The target is a bacterial tRNA-binding protein, or possibly one domain of it: MAIDFDQFLAVDMRVGRVAAVEEFPQARKPAWKLTIDFGPEIGVKRSSAQITNYGREELEGRLVVAVVNFPPRQIGPSMSEVLCLGASDEEGQIILLEPRSDVPLGARVE

The starting binder is an antibody Fv, its heavy and light chains each numbered sequentially: VH: QVQLVQSGAEVKKPGSSVKVSCKASGGSVYNALISWVRQAPGQGLEWMGSIVPAFGELNYAQKFQGRVTITADESTSTAYMELSSLRSEDTAVYYCARFKTPSFEHWGQGTLVTVSS VL: DIQMTQSPSSVSASVGDRVTITCRASQGVLFLLNWYQQKPGKAPKLLIYAAASLGSGVPSRFSGSGSGTDFTLTISSLQPEDFATYYCQQFDNGLTFGQGTKVEIK

Folding the sequences together gives this model.
């Protein structure tokens, strides 16, 4: 099914930097709690992400691409507000998308 | 711009229940986390619990678990907080507030609930 | 639930004074802590978010610091409009507030 350009624009995808990674024992599947900095316009957001194939140190400071305009989810005591984007490899692990070069935090994917 | 308008003040007897409403205008309540926070006279702010209206997902403060019920109605953009088995120490101003990480950005005007014999 | 304990409960100060308020969490909350100002009869107003970031339109005399369990709000030179009650609030797990610190005119 083809989409039009307005449908593409409706999905607000931004570049952010992982500022903190926390254990998430309340998750049904292995997941990290992420705190992601999207710059001064968007601010700091929380995300639950099933990317435990990455260690904590690999994630801290990493640029990520996320959809920022979903309604929030409440998972136990934690909120998840943004969806980090990735693609599955042949083994089914999520490989995160990121810019190949530095971009400003909050930059919109276009 | 989001505005939160709460129902009016109530006087209740011990043992009864109160249900306070919080209507959002200028934005959808379903795009947010809605929390209930109370403040007894001369006391501090006390978070009671939160709801994600879009999915009905809840997080209650342990102190209020079992006595508080938080709900939302998408068709009216209204959230509700019901507190049961009221006691005199439940006398407080009850606020609804929209939480959007990192902070509480928008607060309702508050609803005074007085519990007395 | 994460409990937040503020100190002092109140402080008596004069215009121009430096005021320091502390907040301790019962467990680590990283930098996920806010400070609010509340005046009588009004809803709280955000001052500091994420431990140290200044809220929109907030004067630079307000600053925040700390991480983990120990946090500080500082007012470098108290002004007449700063007499109010101040609350910390964590957003790591749940959304719990400290009990408040009242800043009063001496």
């Amino acid at each position: 099914m083809a989409i039009d350009f307005d449908q593409f624009l409706a999905v607000d995808m931004r570049v952010g930097r992982v500022a903190a990674v926390e254990e998430f024992p309340q998750a049904r599947k292995p997941a990290w709690k992420l705190t992601i900095d999207f710059g001064p316009e968007i601010g700091v957001k929380r995300s639950s992400a099933q990317i435990t194939n990455y260690g904590r140190e690999e994630l801290e400071g990493r640029l990520v691409v996320a959809v920022v305009n979903f309604p929030p989810r409440q998972i136990g005591p934690s909120m998840s507000e943004v969806l980090c984007l990735g693609a599955s490899d042949e083994e089914g692990q999520i490989i995160l998308l990121e810019p190949r070069s530095d971009v400003p935090l909050g930059a919109r994917v276009e | 711009q989001v505005q939160l308008v709460q129902s009016g003040a109530e006087v209740k007897k011990p043992g009864s229940s109160v249900k306070v409403s919080c209507k959002a205008s200028g934005g959808s309540v379903y795009n947010a986390l809605i929390s209930w926070v109370r403040q007894a006279p001369g006391q501090g702010l006390e978070w009671m619990g939160s709801i994600v209206p879009a999915f009905g997902e809840l997080n209650y403060a342990q102190k209020f678990q079992g006595r508080v019920t938080i709900t939302a109605d998408e068709s009216t953009s209204t959230a509700y907080m019901e507190l049961s088995s009221l006691r005199s120490e439940d006398t407080a101003v009850y606020y609804c507030a929209r939480f959007k990480t990192p902070s509480f950005e928008h607060w309702g005007q508050g609803t005074l609930v007085t519990v007395s014999s | 639930d994460i409990q937040m304990t503020q100190s002092p409960s109140s402080v008596s100060a004069s215009v121009g004074d430096r005021v320091t308020i502390t907040c301790r969490a019962s467990q680590g909350v990283l930098f996920l802590l806010n400070w609010y100002q509340q005046k009588p009869g009004k809803a709280p107003k955000l001052l500091i978010y994420a431990a140290a970031s200044l809220g929109s339109g907030v004067p630079s005399r307000f600053s925040g610091s700390g991480s983990g369990t120990d946090f500080t709000l500082t007012i470098s030179s108290l002004q007449p409009e700063d007499f109010a009650t101040y609350y910390c609030q964590q957003f790591d797990n749940g959304l719990t507030f400290g009990q408040g610190t009242k800043v009063e005119i001496k």

Every structure and every change in binding described here is a computed prediction, and none has been measured.

Could heavy L33F, heavy F55M and light L30Y together cost the binder some of its grip? Heavy Leu33 rests on the target's Met79, heavy Phe55 on its Pro71 and Arg73, and light Leu30 on its Glu22. Yes, the predicted grip loosens sharply. The mutant has no reliable bound arrangement, so the three swaps cannot be judged separately, and the starting design remains the baseline.

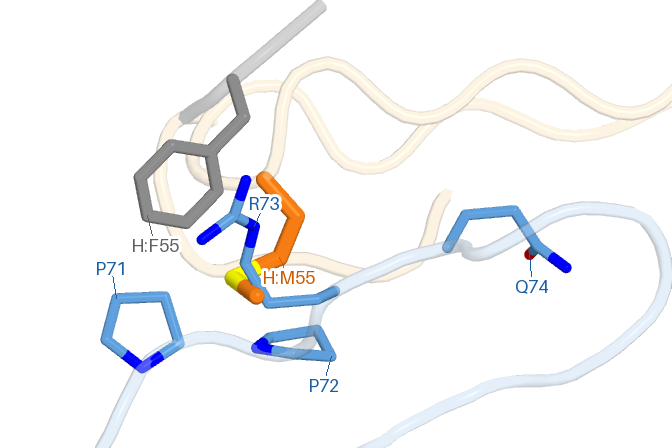
Heavy F55M is laid onto the earlier design's pose beside target Pro71, Arg73 and Gln74, with the old side chain gray, the new one orange and target residues blue. Only one of the repeated predictions is pictured each time, with dashes for its possible hydrogen bonds; the text counts only contacts that most of the models share.

Do heavy N59I, heavy F99Y and light N93I improve recognition of the target? Heavy Asn59 lies against target Gln74 and heavy Phe99 against Met79, while light Asn93 hydrogen-bonds to Lys33 and touches Pro77. No, predicted recognition is far worse, and the model cannot place the binder with confidence. Isoleucine cannot make asparagine's side-chain hydrogen bonds, which may contribute, but any of the swaps could be responsible.

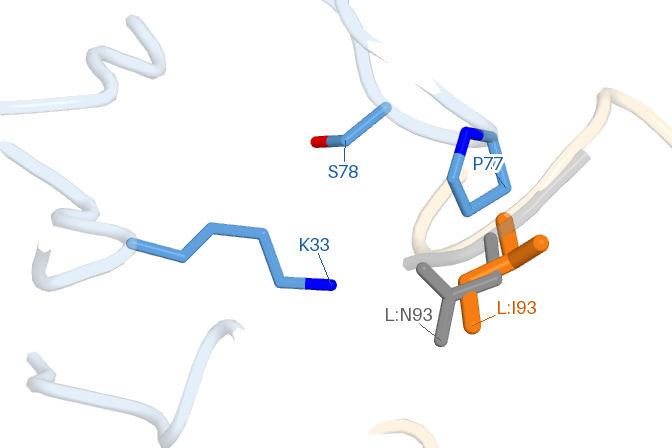
Light N93I is shown with target Lys33, Pro77 and Ser78.

Is light G94S a gain, a loss or neutral for binding? Gly94, in the third light-chain loop, makes a backbone-to-backbone hydrogen bond with target Pro77. The prediction is a gain, and this mutant becomes the baseline. Serine keeps that bond, while heavy Val52 loses touch with target Arg73, so the contacts do not explain the benefit. Serine is less flexible than glycine and may help hold the loop in its binding shape.

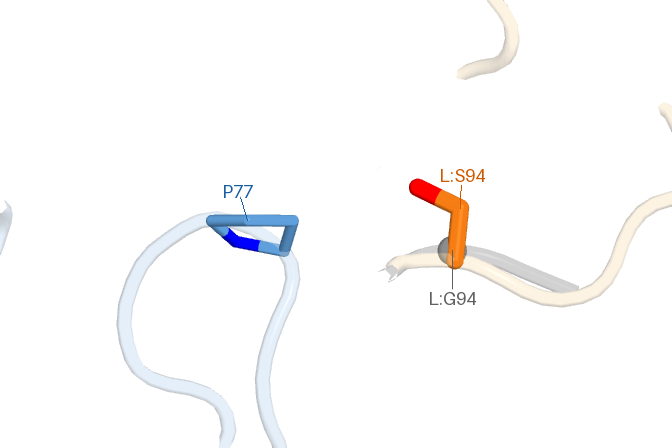
Light G94S is shown with target Pro77.

Is the heavy E57K mutant a weaker or stronger partner? Glu57, in the second heavy-chain loop, forms a salt bridge with target Arg73, hydrogen-bonds to the backbone of Gln74 and presses against both. Much weaker, the prediction says, with no dependable binding position. Reversing the charge probably turns attraction to Arg73 into repulsion.

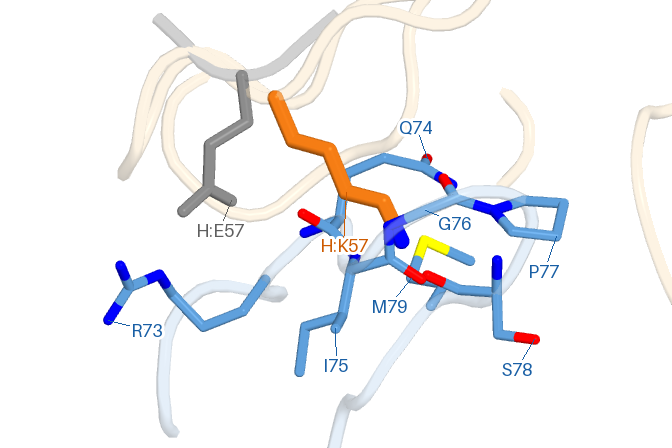
Heavy E57K is laid onto the earlier design's pose beside target Arg73 through Met79.

Could light L30Y alone loosen the grip? Leu30, in the first light-chain loop, leans on target Glu22. Yes, the modelled grip is far looser, and no convincing complex forms. The longer, rigid ring may not fit where leucine does. This swap could also have been enough to undermine the first mutant.

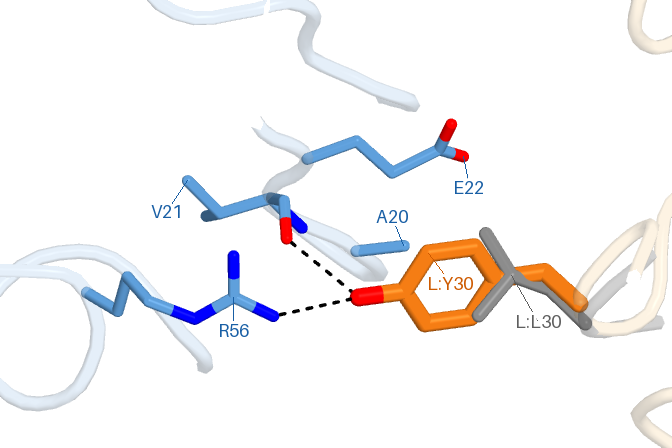
Light L30Y is shown with target Ala20, Val21, Glu22 and Arg56.

Does light D92S improve recognition? Asp92 forms salt bridges with target Lys33 and Arg46, and its backbone hydrogen-bonds to Arg46, but it also sits near the like-charged Glu22. No, predicted recognition is about the same, and the baseline stands. Serine keeps the backbone bond, and light Leu32 comes to rest on Arg46. Losing the repulsion may roughly offset losing the salt bridges.

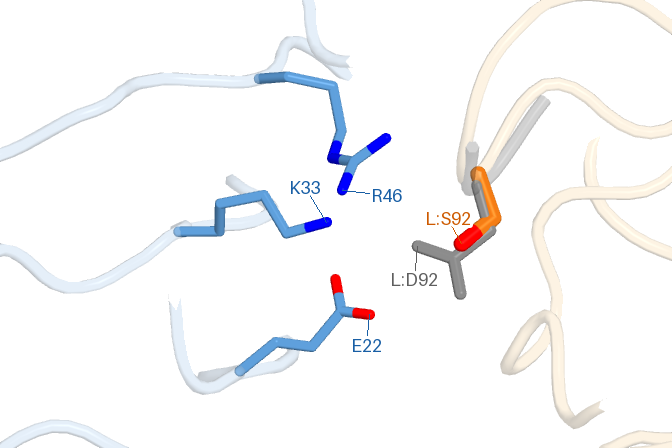
Light D92S is shown with target Glu22, Lys33 and Arg46.

Would you call heavy F104R a gain, a loss or neutral? Phe104, in the third heavy-chain loop, has no consistent contact with the target. It is a large predicted loss, with the binder's position left uncertain. Target contacts offer no explanation. A phenylalanine here often supports the loop and the junction of the two chains, where a charged arginine would probably fit poorly.

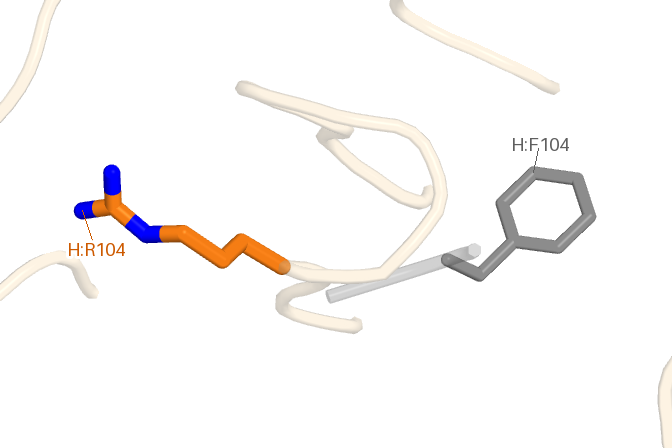
Heavy F104R is laid onto the earlier design's pose, with no target residue near enough to draw.

Does heavy T101V make a weaker or stronger partner? Thr101, in the same loop, hydrogen-bonds through its backbone to target Lys45 and Glu81 and through its side chain to Glu81, and it touches Lys45 and Arg46. Far weaker, it appears from the model, which finds no trustworthy fit. Valine has nearly threonine's shape but lacks the hydroxyl, so the side-chain bond to Glu81 is probably important.

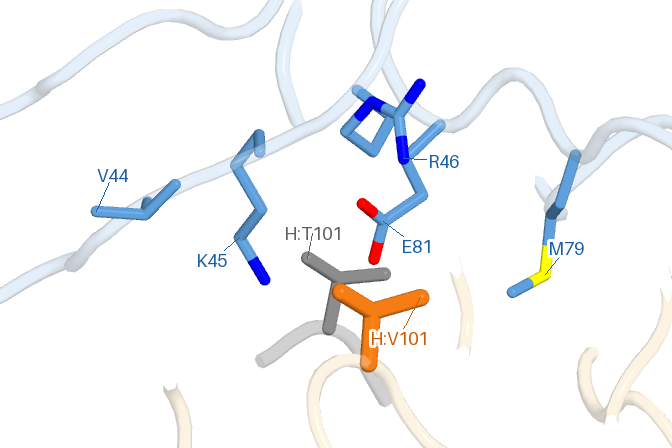
Heavy T101V is shown with target Val44, Lys45, Arg46, Met79 and Glu81.

Could heavy A54F, heavy K100H and light D92Y cost the binder some grip? Heavy Ala54 touches target Pro71, heavy Lys100 grazes Lys45 and Glu81, and light Asp92 still pairs with Lys33 and Arg46 close to Glu22. No, the predicted grip tightens, and all three swaps join Ser94 in the baseline.

Phe54 lies on Pro71, and His100 only brushes Lys45. Tyr92 gives up the salt bridges but keeps the backbone bond to Arg46, hydrogen-bonds to Glu22 and packs against both. Light Leu32 again reaches Arg46, while three heavy-chain contacts go: Val52 with Gln74, Phe99 with Met79, and the Thr101 backbone with Glu81. Turning repulsion from Glu22 into a hydrogen bond could help, as could a ring against proline, but no single swap can take the credit.

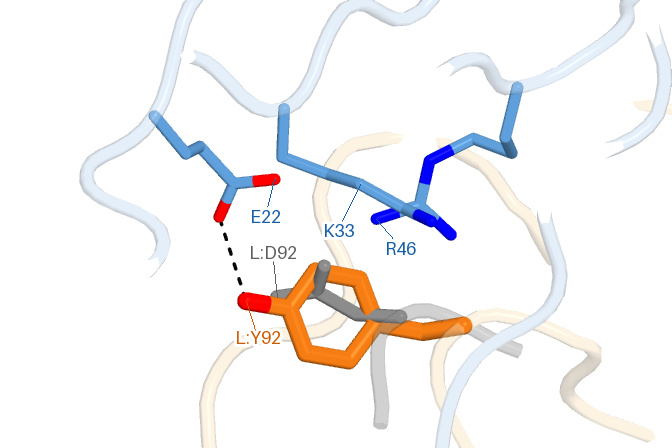
Light D92Y is shown with target Glu22, Lys33 and Arg46.

Is recognition improved by heavy L33F, heavy T101R and light L32Q? Heavy Leu33 sits on target Met79, heavy Thr101 hydrogen-bonds to Lys45 and Glu81, and light Leu32 rests on Arg46. No, computed recognition worsens greatly, and the binder has no well-defined placement. Removing the threonine hydroxyl and bringing a long positive side chain toward Lys45 are plausible causes, though the other swaps may share the blame.

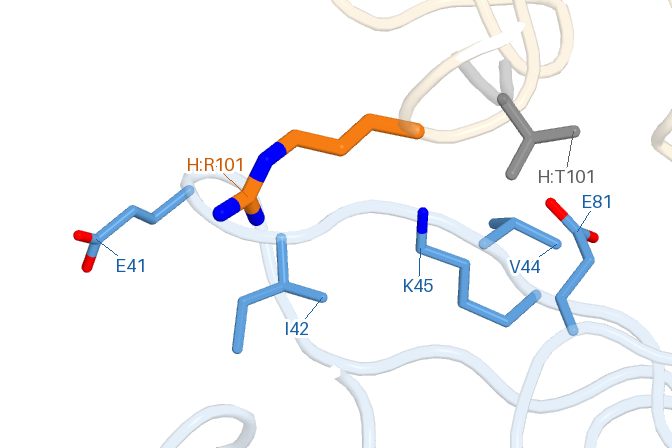
Heavy T101R is shown with target Glu41, Ile42, Val44, Lys45 and Glu81.

Do heavy Y30H, light L30Y and light Y92Q add up to a gain, a loss or no change? Heavy Tyr30 skims target Pro71 and Pro72, light Leu30 touches Glu22, and light Tyr92 packs and hydrogen-bonds with Glu22 and Arg46. A large loss is predicted, with no credible complex. Light L30Y was damaging alone, so this mutant says little about the other two swaps.

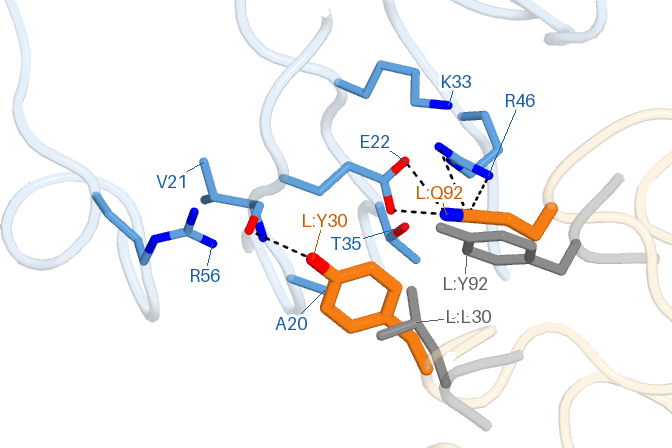
Light Y92Q and L30Y are shown with target residues including Glu22, Lys33 and Arg46.

Is the heavy N59F mutant a weaker or stronger partner? Asn59, at the edge of the second heavy-chain loop, lies against target Gln74. It is predicted to be much weaker. Phenylalanine keeps that contact and also reaches Met79, so the contacts do not account for the decline. A bulky, nonpolar side chain may be a poor neighbor for the polar Gln74.

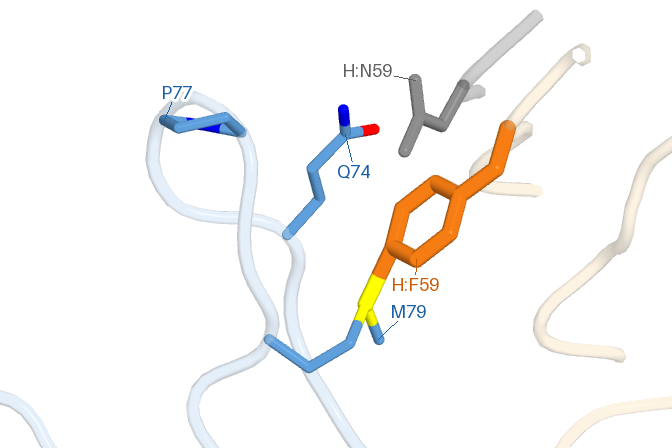
Heavy N59F is shown with target Gln74, Pro77 and Met79.

Might heavy N59L, heavy T101D and light A50Y weaken the grip? Heavy Asn59 meets target Gln74, heavy Thr101 bonds to Lys45 and Glu81, and light Ala50 just reaches Val44. Yes, the expected grip falls steeply, and the model settles on no firm arrangement. Aspartate would set a negative charge beside Glu81, a likely difficulty, although its effect is not isolated.

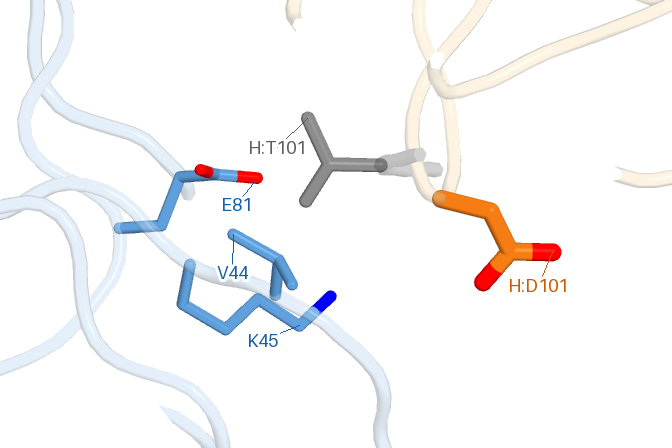
Heavy T101D is shown with target Val44, Lys45 and Glu81.

Does heavy N31I confer better recognition? Asn31, in the first heavy-chain loop, makes only glancing contact with target Phe70, Pro71 and Pro72. No, predicted recognition is essentially unaffected, and the swap is not kept. Isoleucine just brushes the two prolines, probably too lightly for its nonpolar surface to matter.

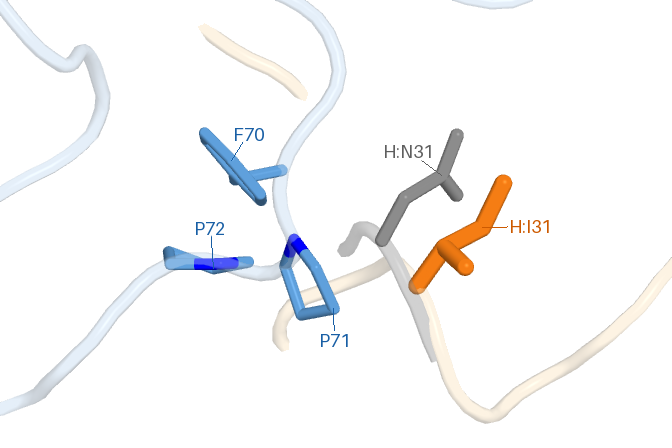
Heavy N31I is shown with target Phe70, Pro71 and Pro72.

Is heavy Q at that position, the N31Q swap, a gain, a loss or neutral? The baseline's Asn31 still only skirts target Phe70 and the two prolines. The prediction is roughly neutral, so asparagine stays. The longer glutamine packs against target Asn69 instead, to no evident benefit, which suggests a tolerant position on the rim of the interface.

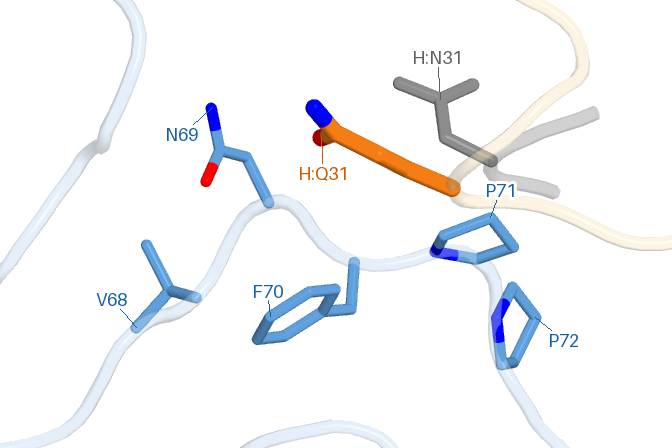
Heavy N31Q is shown with target Val68 through Pro72.

Do heavy E57L, heavy N59F and light Y92S yield a weaker or stronger partner? Heavy Glu57 holds target Arg73 and the Gln74 backbone, heavy Asn59 touches Gln74, and light Tyr92 engages Glu22 and Arg46. Far weaker, by prediction, and without a reliable binding position. N59F was already harmful alone, and losing the Glu57 salt bridge and the tyrosine's contacts may add to the damage.

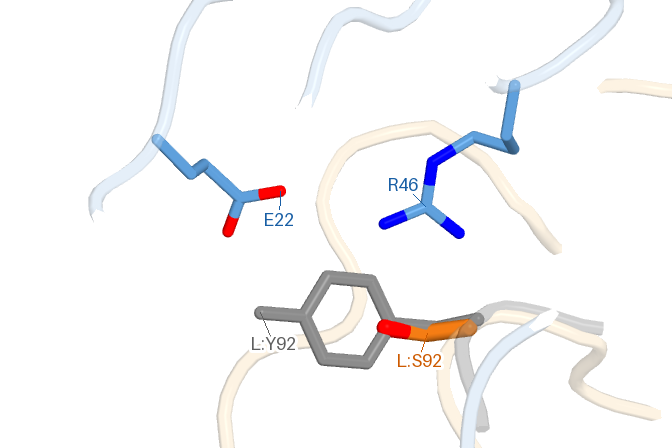
Light Y92S is laid onto the earlier design's pose beside target Glu22 and Arg46.

Could light Y92F, N93D and S94T cost the binder some grip? Tyr92 packs and hydrogen-bonds with target Glu22 and Arg46, Asn93 rests on Pro77, and Ser94 bonds to Pro77 backbone to backbone. Yes, the modelled grip loosens greatly, and the complex becomes uncertain. The swaps remove the hydroxyl that bonds to Glu22, add a negative charge and introduce a branched side chain, any of which might upset this loop.

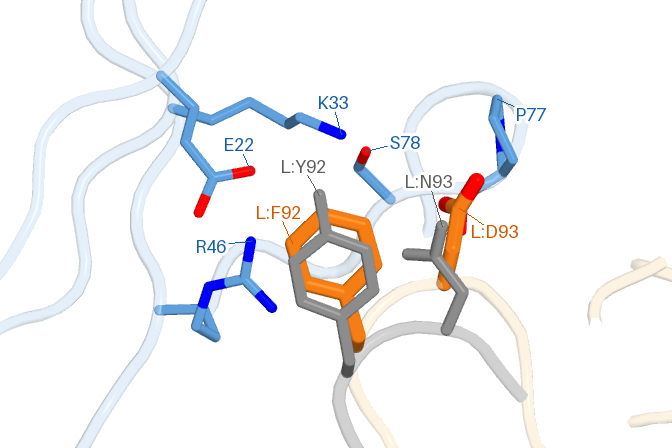
Light Y92F and N93D are shown with target Glu22, Lys33, Arg46, Pro77 and Ser78.

The best design overall carries heavy A54F and K100H with light D92Y and G94S. It is predicted to bind far better than the start, with moderate confidence in the modelled interface.

Its sequence is: VH: QVQLVQSGAEVKKPGSSVKVSCKASGGSVYNALISWVRQAPGQGLEWMGSIVPFFGELNYAQKFQGRVTITADESTSTAYMELSSLRSEDTAVYYCARFHTPSFEHWGQGTLVTVSS VL: DIQMTQSPSSVSASVGDRVTITCRASQGVLFLLNWYQQKPGKAPKLLIYAAASLGSGVPSRFSGSGSGTDFTLTISSLQPEDFATYYCQQFYNSLTFGQGTKVEIK

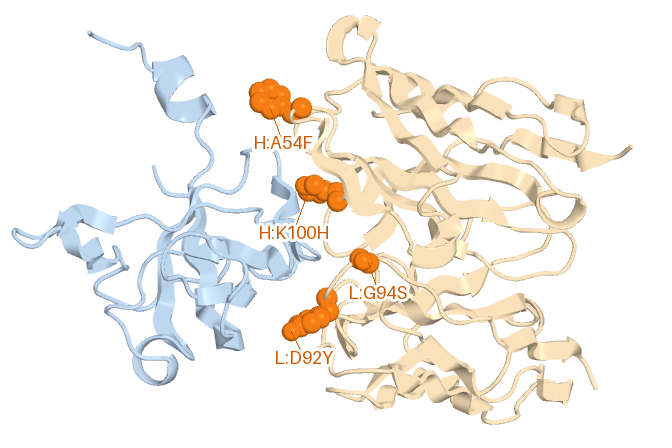
The final complex is shown with the target pale blue, the binder pale orange and the side chains that differ from the start as orange spheres.

What, then, does this target want from a binder? On the heavy chain, the predictions favor a small hydroxyl-bearing threonine at 101 for target Glu81 and an acidic glutamate at 57 for Arg73. Asparagine at 59 suits Gln74, and Phe104 is worth keeping although it makes no steady target contact. Heavy Leu33, Val52, Phe54 and Phe55 supply nonpolar cover for target Met79, Pro71 and Pro72, though their separate contributions are untested.

On the light chain, the predictions favor leucine at 30 against target Glu22 and serine over glycine at 94, with the backbone bond to Pro77 intact. Phe31 covers target Ala19, Thr35 and Val44, and Leu32 rests on Arg46. Position 92 appears not to need a charge, and tyrosine fits between Glu22 and Arg46, though it is favored only together with heavy Phe54 and His100.

The predictions argue against a positive charge at heavy 57 or 104, loss of the hydroxyl at heavy 101, and aromatic bulk at heavy 59 or light 30. Heavy 31 accepts either swap tried but gains nothing from them.